Engineer: The target is a Mor transcription activator domain-containing protein from Eubacteriales, possibly just one domain of it. The site is mostly helical, and the binder is a nanobody.

Target sequence: MSYIRAEEVLPQKLLEEIQQYVHGKAIYIPVSEKQEWGSRTDAKGYYQRRNLTIYTEYCNGYTSNELVKKYALSEKSIQRIIRTVKNGVSDNAN

Starting binder: DVQLVESGGGLVQPGGSLRLSCAASESIASIILMAWYRQGPGEQRELVAVILNDGIAAYADSVKGRFTISRDNAKNMVYLLMSNLRPEDTAVYYCNRLNGEPWGQGTQVTVSS

Analyst: The site centres on target residues G45 to N60, with another patch around V85. Every structure and effect on binding here is computed, not measured. Numbering is sequential along each chain, not by an antibody scheme.

Engineer: Binder V50, in CDR2, rests against target L52. Would the nanobody bind better or worse after V50Q?

Analyst: Worse, the prediction suggests. No reliable pose emerges, but a longer, polar glutamine probably makes a poor partner for leucine.

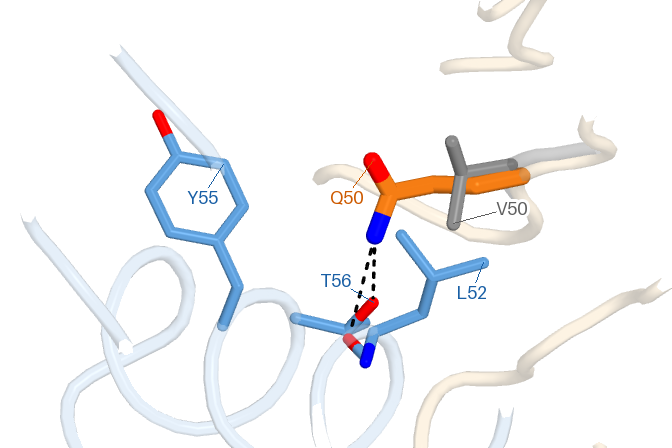
V50Q beside target L52, Y55 and T56, with the old side chain gray, the new one orange and target residues blue. Throughout, dashed lines are the polar contacts of just the one model drawn; only those that persist from model to model count as bonds in the text.

Engineer: Binder Y59, in CDR2, grazes target T56. Does Y59I raise, lower or preserve binding?

Analyst: It is predicted to preserve it. Isoleucine makes no consistent contact, and the tyrosine probably has little to lose. The starting design remains the parent sequence.

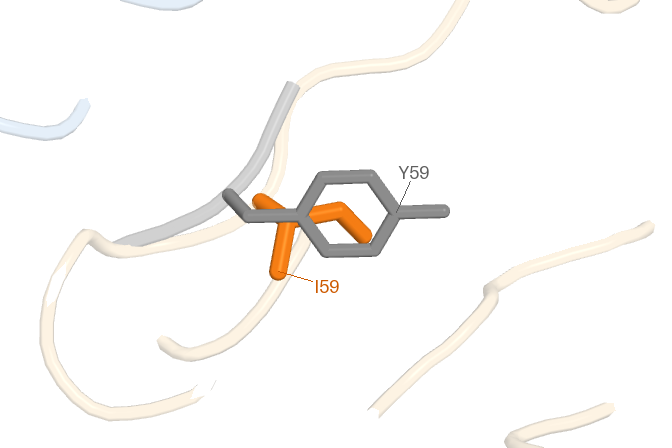
Y59I, with no target residue near enough to draw.

Engineer: Binder A58, also in CDR2, sits against target L52 and T53. What does A58T do to the strength of the complex?

Analyst: It is expected to weaken it. The pose becomes uncertain; threonine's branched side chain may crowd a spot where alanine's methyl fits close to the helix.

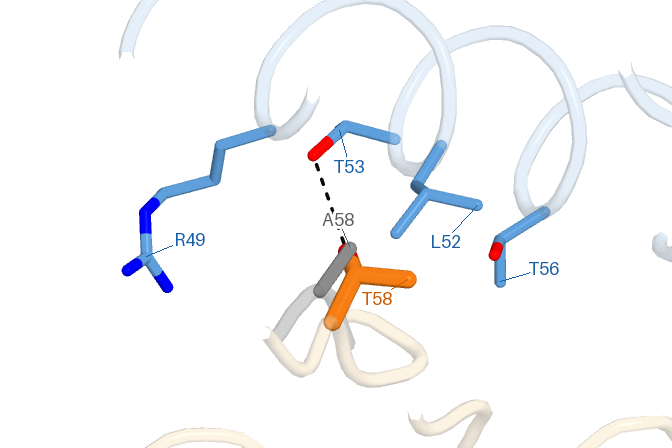
A58T with target R49, L52, T53 and T56.

Engineer: Does A58F, at that same contact with target L52 and T53, hurt or help?

Analyst: It hurts predicted binding badly, leaving no dependable pose. An aromatic ring costing more than threonine fits the idea of limited room.

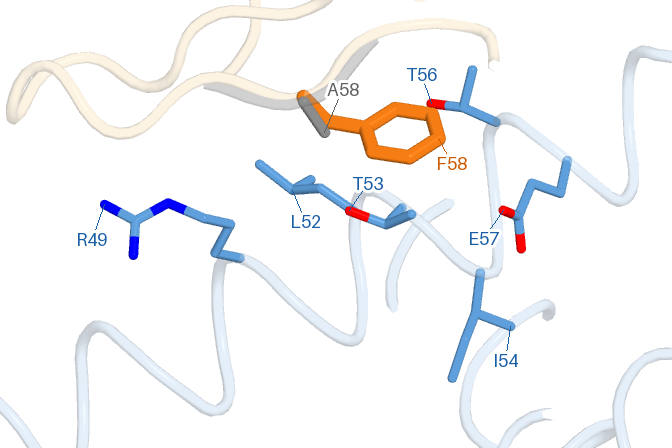
A58F laid onto the parent's pose, with target R49, L52, T53 and T56.

Engineer: Next door, binder A57 brushes target R49. What happens if we go with A57L?

Analyst: Modelled binding gets weaker, and the binder has no settled placement. Such a faint original contact doesn't explain the loss.

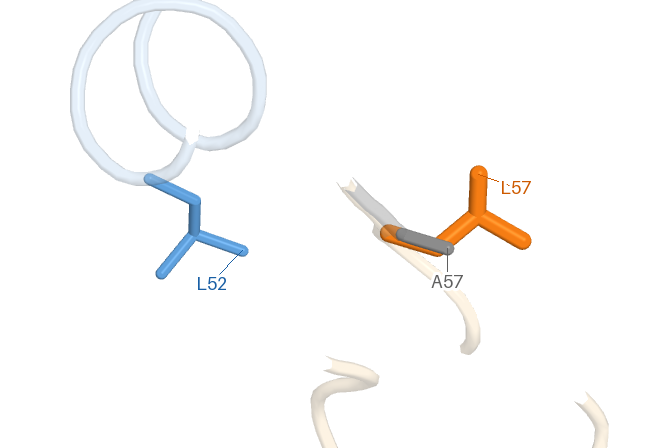
A57L laid onto the parent's pose, near target L52.

Engineer: Binder Y59 grazes target T56, while L98 in CDR3 lies against target Y55 and V85. Is Y59V with L98P an improvement over the parent sequence?

Analyst: No, it's predicted to be on par. Valine still grazes target T56, proline only skims target Y55, and binder D61 loses its hydrogen bond to target Y62. Those contacts may be dispensable, unless the substitutions offset each other. Neither is kept.

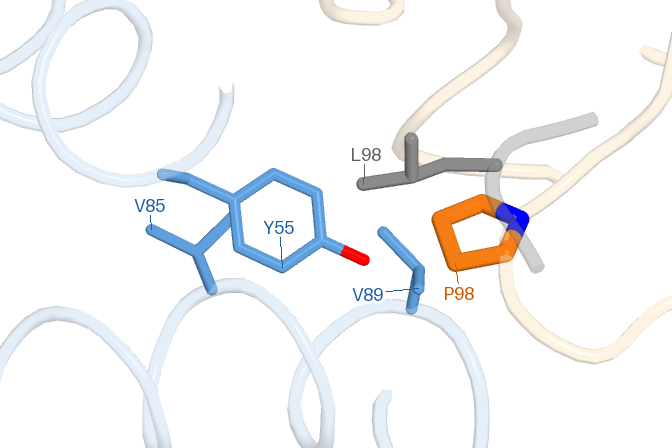
L98P with target Y55, V85 and V89.

Engineer: Would binding be better or worse after Y59K, again replacing the tyrosine near target T56?

Analyst: Better, by prediction, so this becomes the parent sequence. Lysine lightly touches target T53. Binder I32 gains contact with target V89, while binder L47 loses its packing against target Y55 and binder L52 against target Q48. The binder may shift a little, but these contacts don't clearly explain the gain.

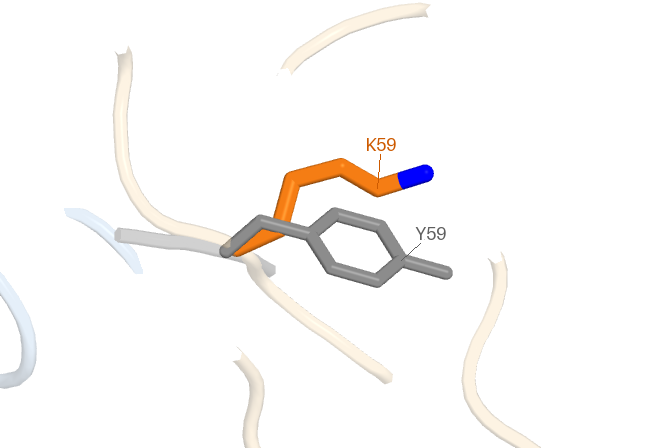
Y59K, with no target residue near enough to draw.

Engineer: Binder L52, in CDR2, now meets target L52 and V89, and binder L98 meets target Y55. Does L52I with L98W raise, lower or preserve binding?

Analyst: It lowers predicted binding sharply, with no trustworthy pose. Isoleucine's branching near the backbone or tryptophan's bulk could disturb the fit; the pair doesn't tell us which.

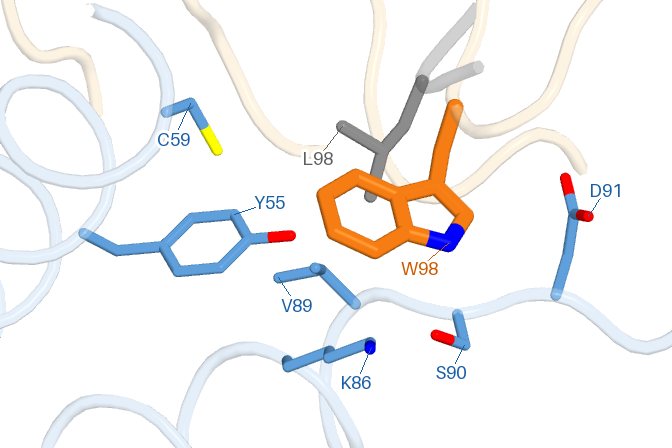
L98W laid onto the parent's pose, with target Y55, C59, K86 and V89.

Engineer: Binder I31, in CDR1, just reaches target D91, and binder V50 rests on target L52. What does I31L with V50G do to the complex?

Analyst: It weakens it greatly in the prediction, and the pose is unresolved. Glycine removes the side chain covering the leucine, which echoes the V50Q result, though I31L may contribute.

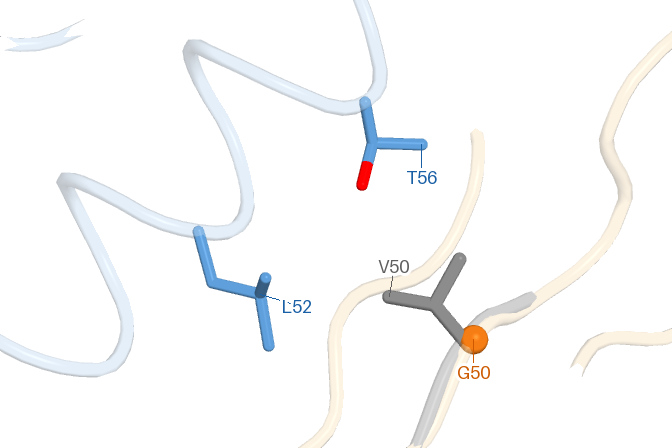
V50G laid onto the parent's pose, with target L52 and T56.

Engineer: Binder I32, in CDR1, contacts target V89, and binder L52 contacts target L52 and V89. Does I32Q with L52N hurt or help?

Analyst: It helps predicted binding, and both join the parent sequence. Glutamine brushes target G88 and asparagine target Q48. Binder L47 and I56 gain packing with target Y55 and G45 respectively, and binder N99 hydrogen-bonds to Y55. Binder L33 leaves target V89, and binder D61 loses its salt bridge to target K70. Polar side chains may suit these positions, but this variant can't divide the credit.

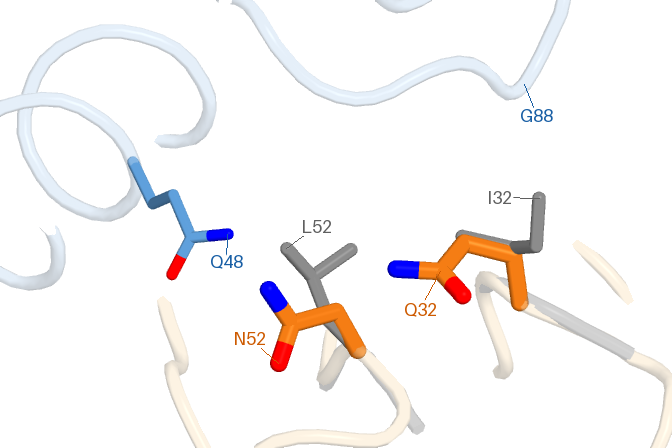
I32Q and L52N with target Q48 and G88, the old binder laid onto the new pose.

Engineer: Binder L33, in CDR1, leans on target L52. What happens with L33N?

Analyst: Computed binding improves, and the substitution is carried forward. Asparagine hydrogen-bonds to the backbone of target V85. Binder N52 settles against target L52, and binder N99 trades its bond to target Y55 for packing against target K86. The amide probably helps by supplying a backbone hydrogen bond that leucine's side chain cannot make.

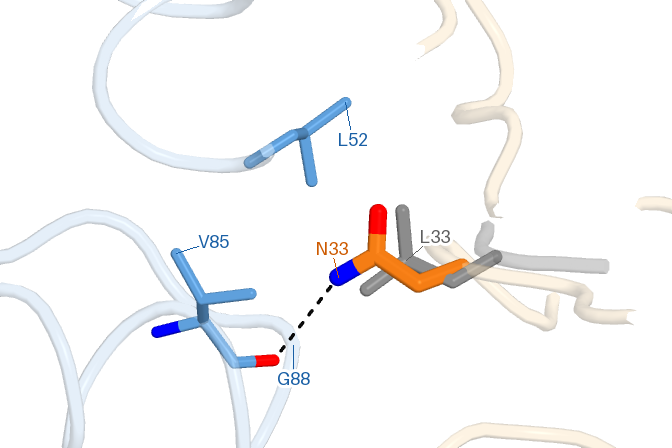
L33N with target L52, V85 and G88.

Engineer: Binder K59 now skims target T56. Is the K59S variant an improvement?

Analyst: No, predicted binding is on par, so lysine stays. Serine makes the same faint contact, which suggests that positive charge isn't essential here.

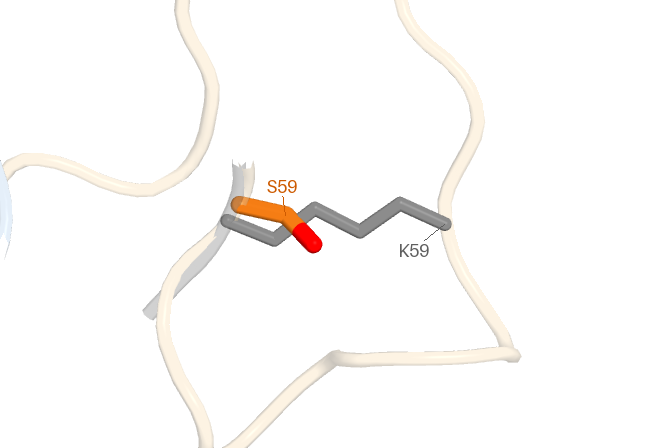
K59S, with no target residue near enough to draw.

Engineer: Binder A58 still sits against target L52 and T53. Better or worse after A58G?

Analyst: Far worse, according to the prediction. Glycine only grazes target R49, L52, T53 and T56. Binder D61 regains its salt bridge, and binder N99 switches from target K86 back to Y55, without rescuing it. The methyl probably fills a small space, and glycine may also loosen the backbone.

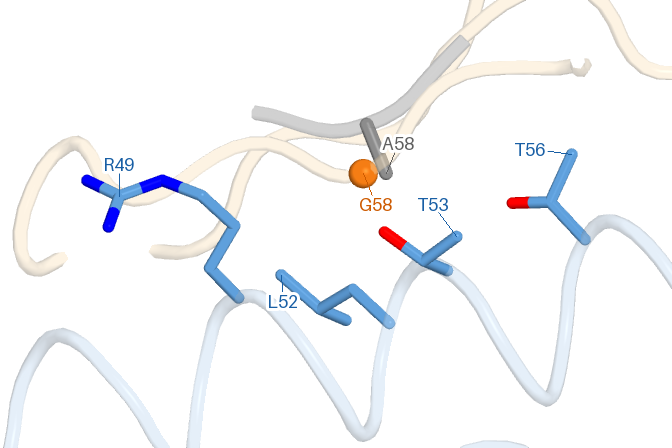
A58G with target R49, L52, T53 and T56.

Engineer: Binder I56, in CDR2, lies across target G45, Q48 and R49. Does I56W raise, lower or preserve binding?

Analyst: It lowers expected binding. Tryptophan reaches the same residues, so the contacts alone don't explain it. Its broad, flat ring may fit the helix less well than isoleucine.

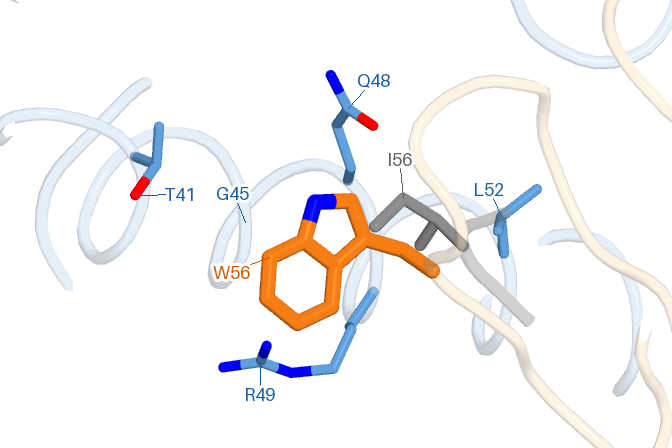
I56W with target T41, G45, Q48, R49 and L52.

Engineer: Binder N52 rests on target L52, and binder I56 covers that same patch. What does N52D with I56V do to the complex?

Analyst: It is predicted to weaken it considerably. Aspartate only brushes target Q48 and L52, while valine keeps target Q48 and R49 but loses G45. Binder N99 again moves from target K86 to Y55. The cost could come from placing a charge beside leucine, from valine's shorter reach, or both.

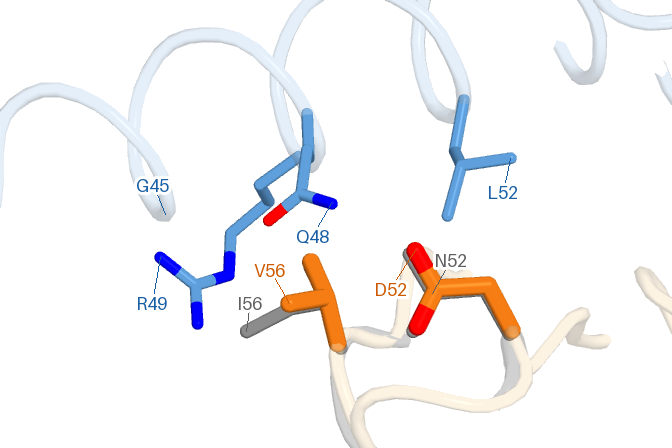
N52D and I56V with target G45, Q48, R49 and L52.

Engineer: Binder N33 bonds to the backbone of target V85, and binder A58 meets target L52 and T53. Does N33K with A58V hurt or help?

Analyst: It hurts modelled binding severely. Lysine lies against target L52 and V85 without that hydrogen bond, and valine adds contact with target R49. Binder V50 loses its packing with target L52, binder L98 with target V85, and binder N99 makes the same switch. Valine may wedge the surfaces apart, though the missing bond could matter too.

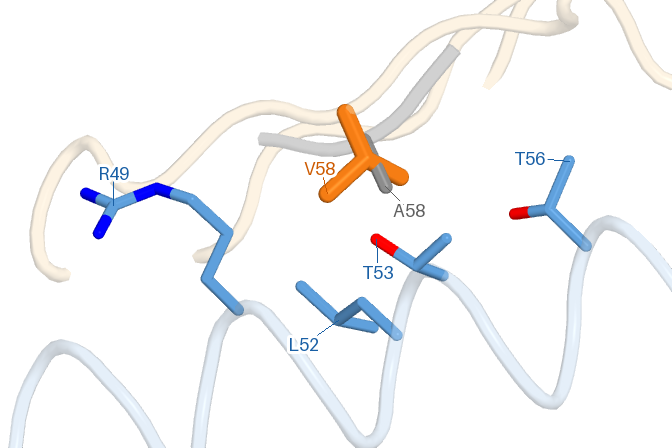
A58V with target R49, L52, T53 and T56.

Engineer: Binder Q32 now sits against target G88, and binder I56 against target G45, Q48 and R49. What happens if we go with Q32E and I56E?

Analyst: Predicted binding gets much weaker. Both glutamates keep those contacts, and binder E56 even forms a salt bridge with target R49, while binder N99 returns from target K86 to Y55. Stripping water from either carboxylate may cost more than the salt bridge repays.

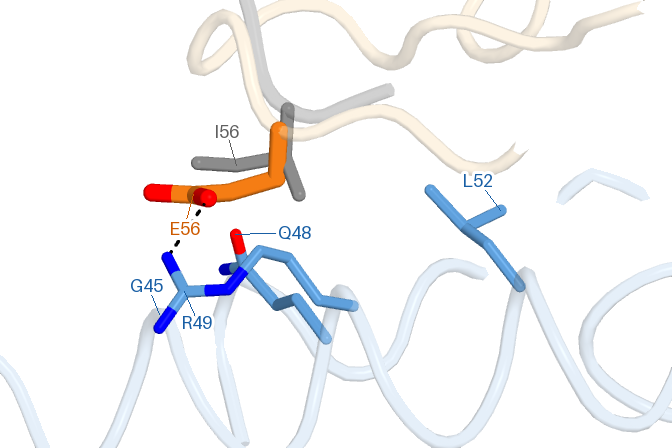
I56E with target G45, Q48, R49 and L52.

Engineer: I56S with A58V changes the binder residues over target G45, Q48 and R49 and over target L52 and T53. Is that variant an improvement?

Analyst: No, it's a large predicted step backward, without a credible pose. Serine offers little nonpolar surface and valine may crowd the helix, but their effects can't be separated.

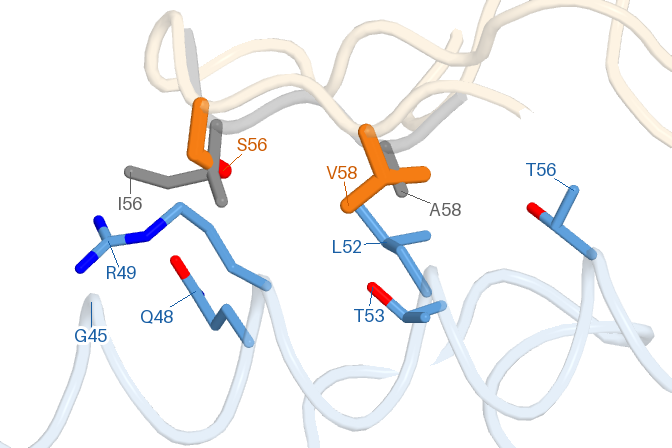
I56S and A58V with target G45, Q48, R49, L52, T53 and T56.

Engineer: Binder N52 touches target L52. Would binding be better or worse after N52L, which restores the starting residue?

Analyst: Much worse, as computed. Leucine contacts target Q48 and L52, but binder D54 loses its hydrogen bond to target Q48, and binder N99 shifts from target K86 to Y55. This isolates asparagine's value in the present parent sequence; it may leave room for that neighbouring bond.

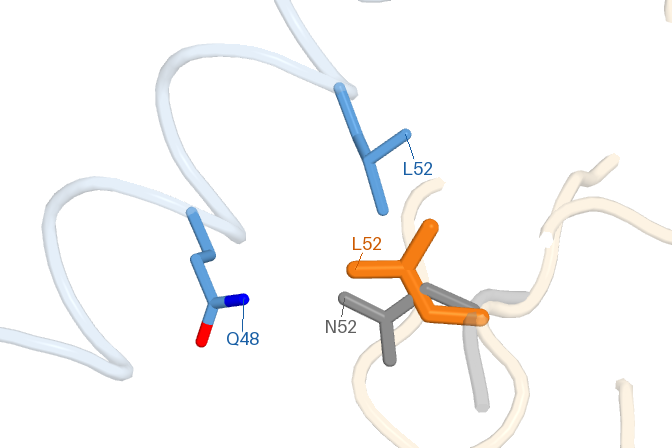
N52L with target Q48 and L52.

Engineer: Which design comes out best overall?

Analyst: The one carrying I32Q, L33N, L52N and Y59K. It is predicted to bind far better than the start, with a confidently modelled interface.

Final binder: DVQLVESGGGLVQPGGSLRLSCAASESIASIQNMAWYRQGPGEQRELVAVINNDGIAAKADSVKGRFTISRDNAKNMVYLLMSNLRPEDTAVYYCNRLNGEPWGQGTQVTVSS

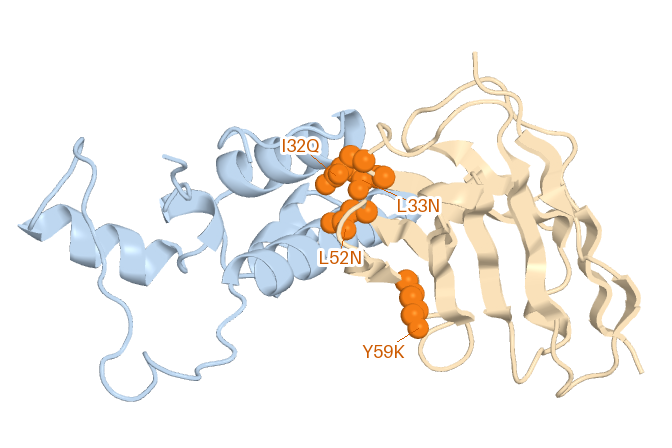
The final complex, with the target pale blue, the binder pale orange and side chains changed from the start as orange spheres.

Engineer: What does this target want from a binder?

Analyst: The predictions favor compact nonpolar side chains in CDR2 along the helix: V50 on target L52, I56 across target G45, Q48 and R49, and A58 against target L52 and T53. Around these, they favor small neutral amides, with binder N33 bonding to the backbone of target V85 and binder N52 resting on target L52.

Binder D54 bonds to target Q48, the backbone of binder A57 to target R49, and framework L47 covers target Y55, T56 and C59, though D54 and L47 are never varied. Binder Q32, L98 and N99 reach the patch around target V85, but their individual worth is unclear. Binder position 59 is fairly tolerant, with serine matching lysine.

On the binder, the predictions argue against anything larger or smaller than alanine at 58, glutamine at 50, leucine at 52 or 57, and tryptophan at 56. New charges at 32, 33, 52 and 56 also fare poorly, although they appear only in paired substitutions. A close fit seems to count for more than added bulk or an extra salt bridge.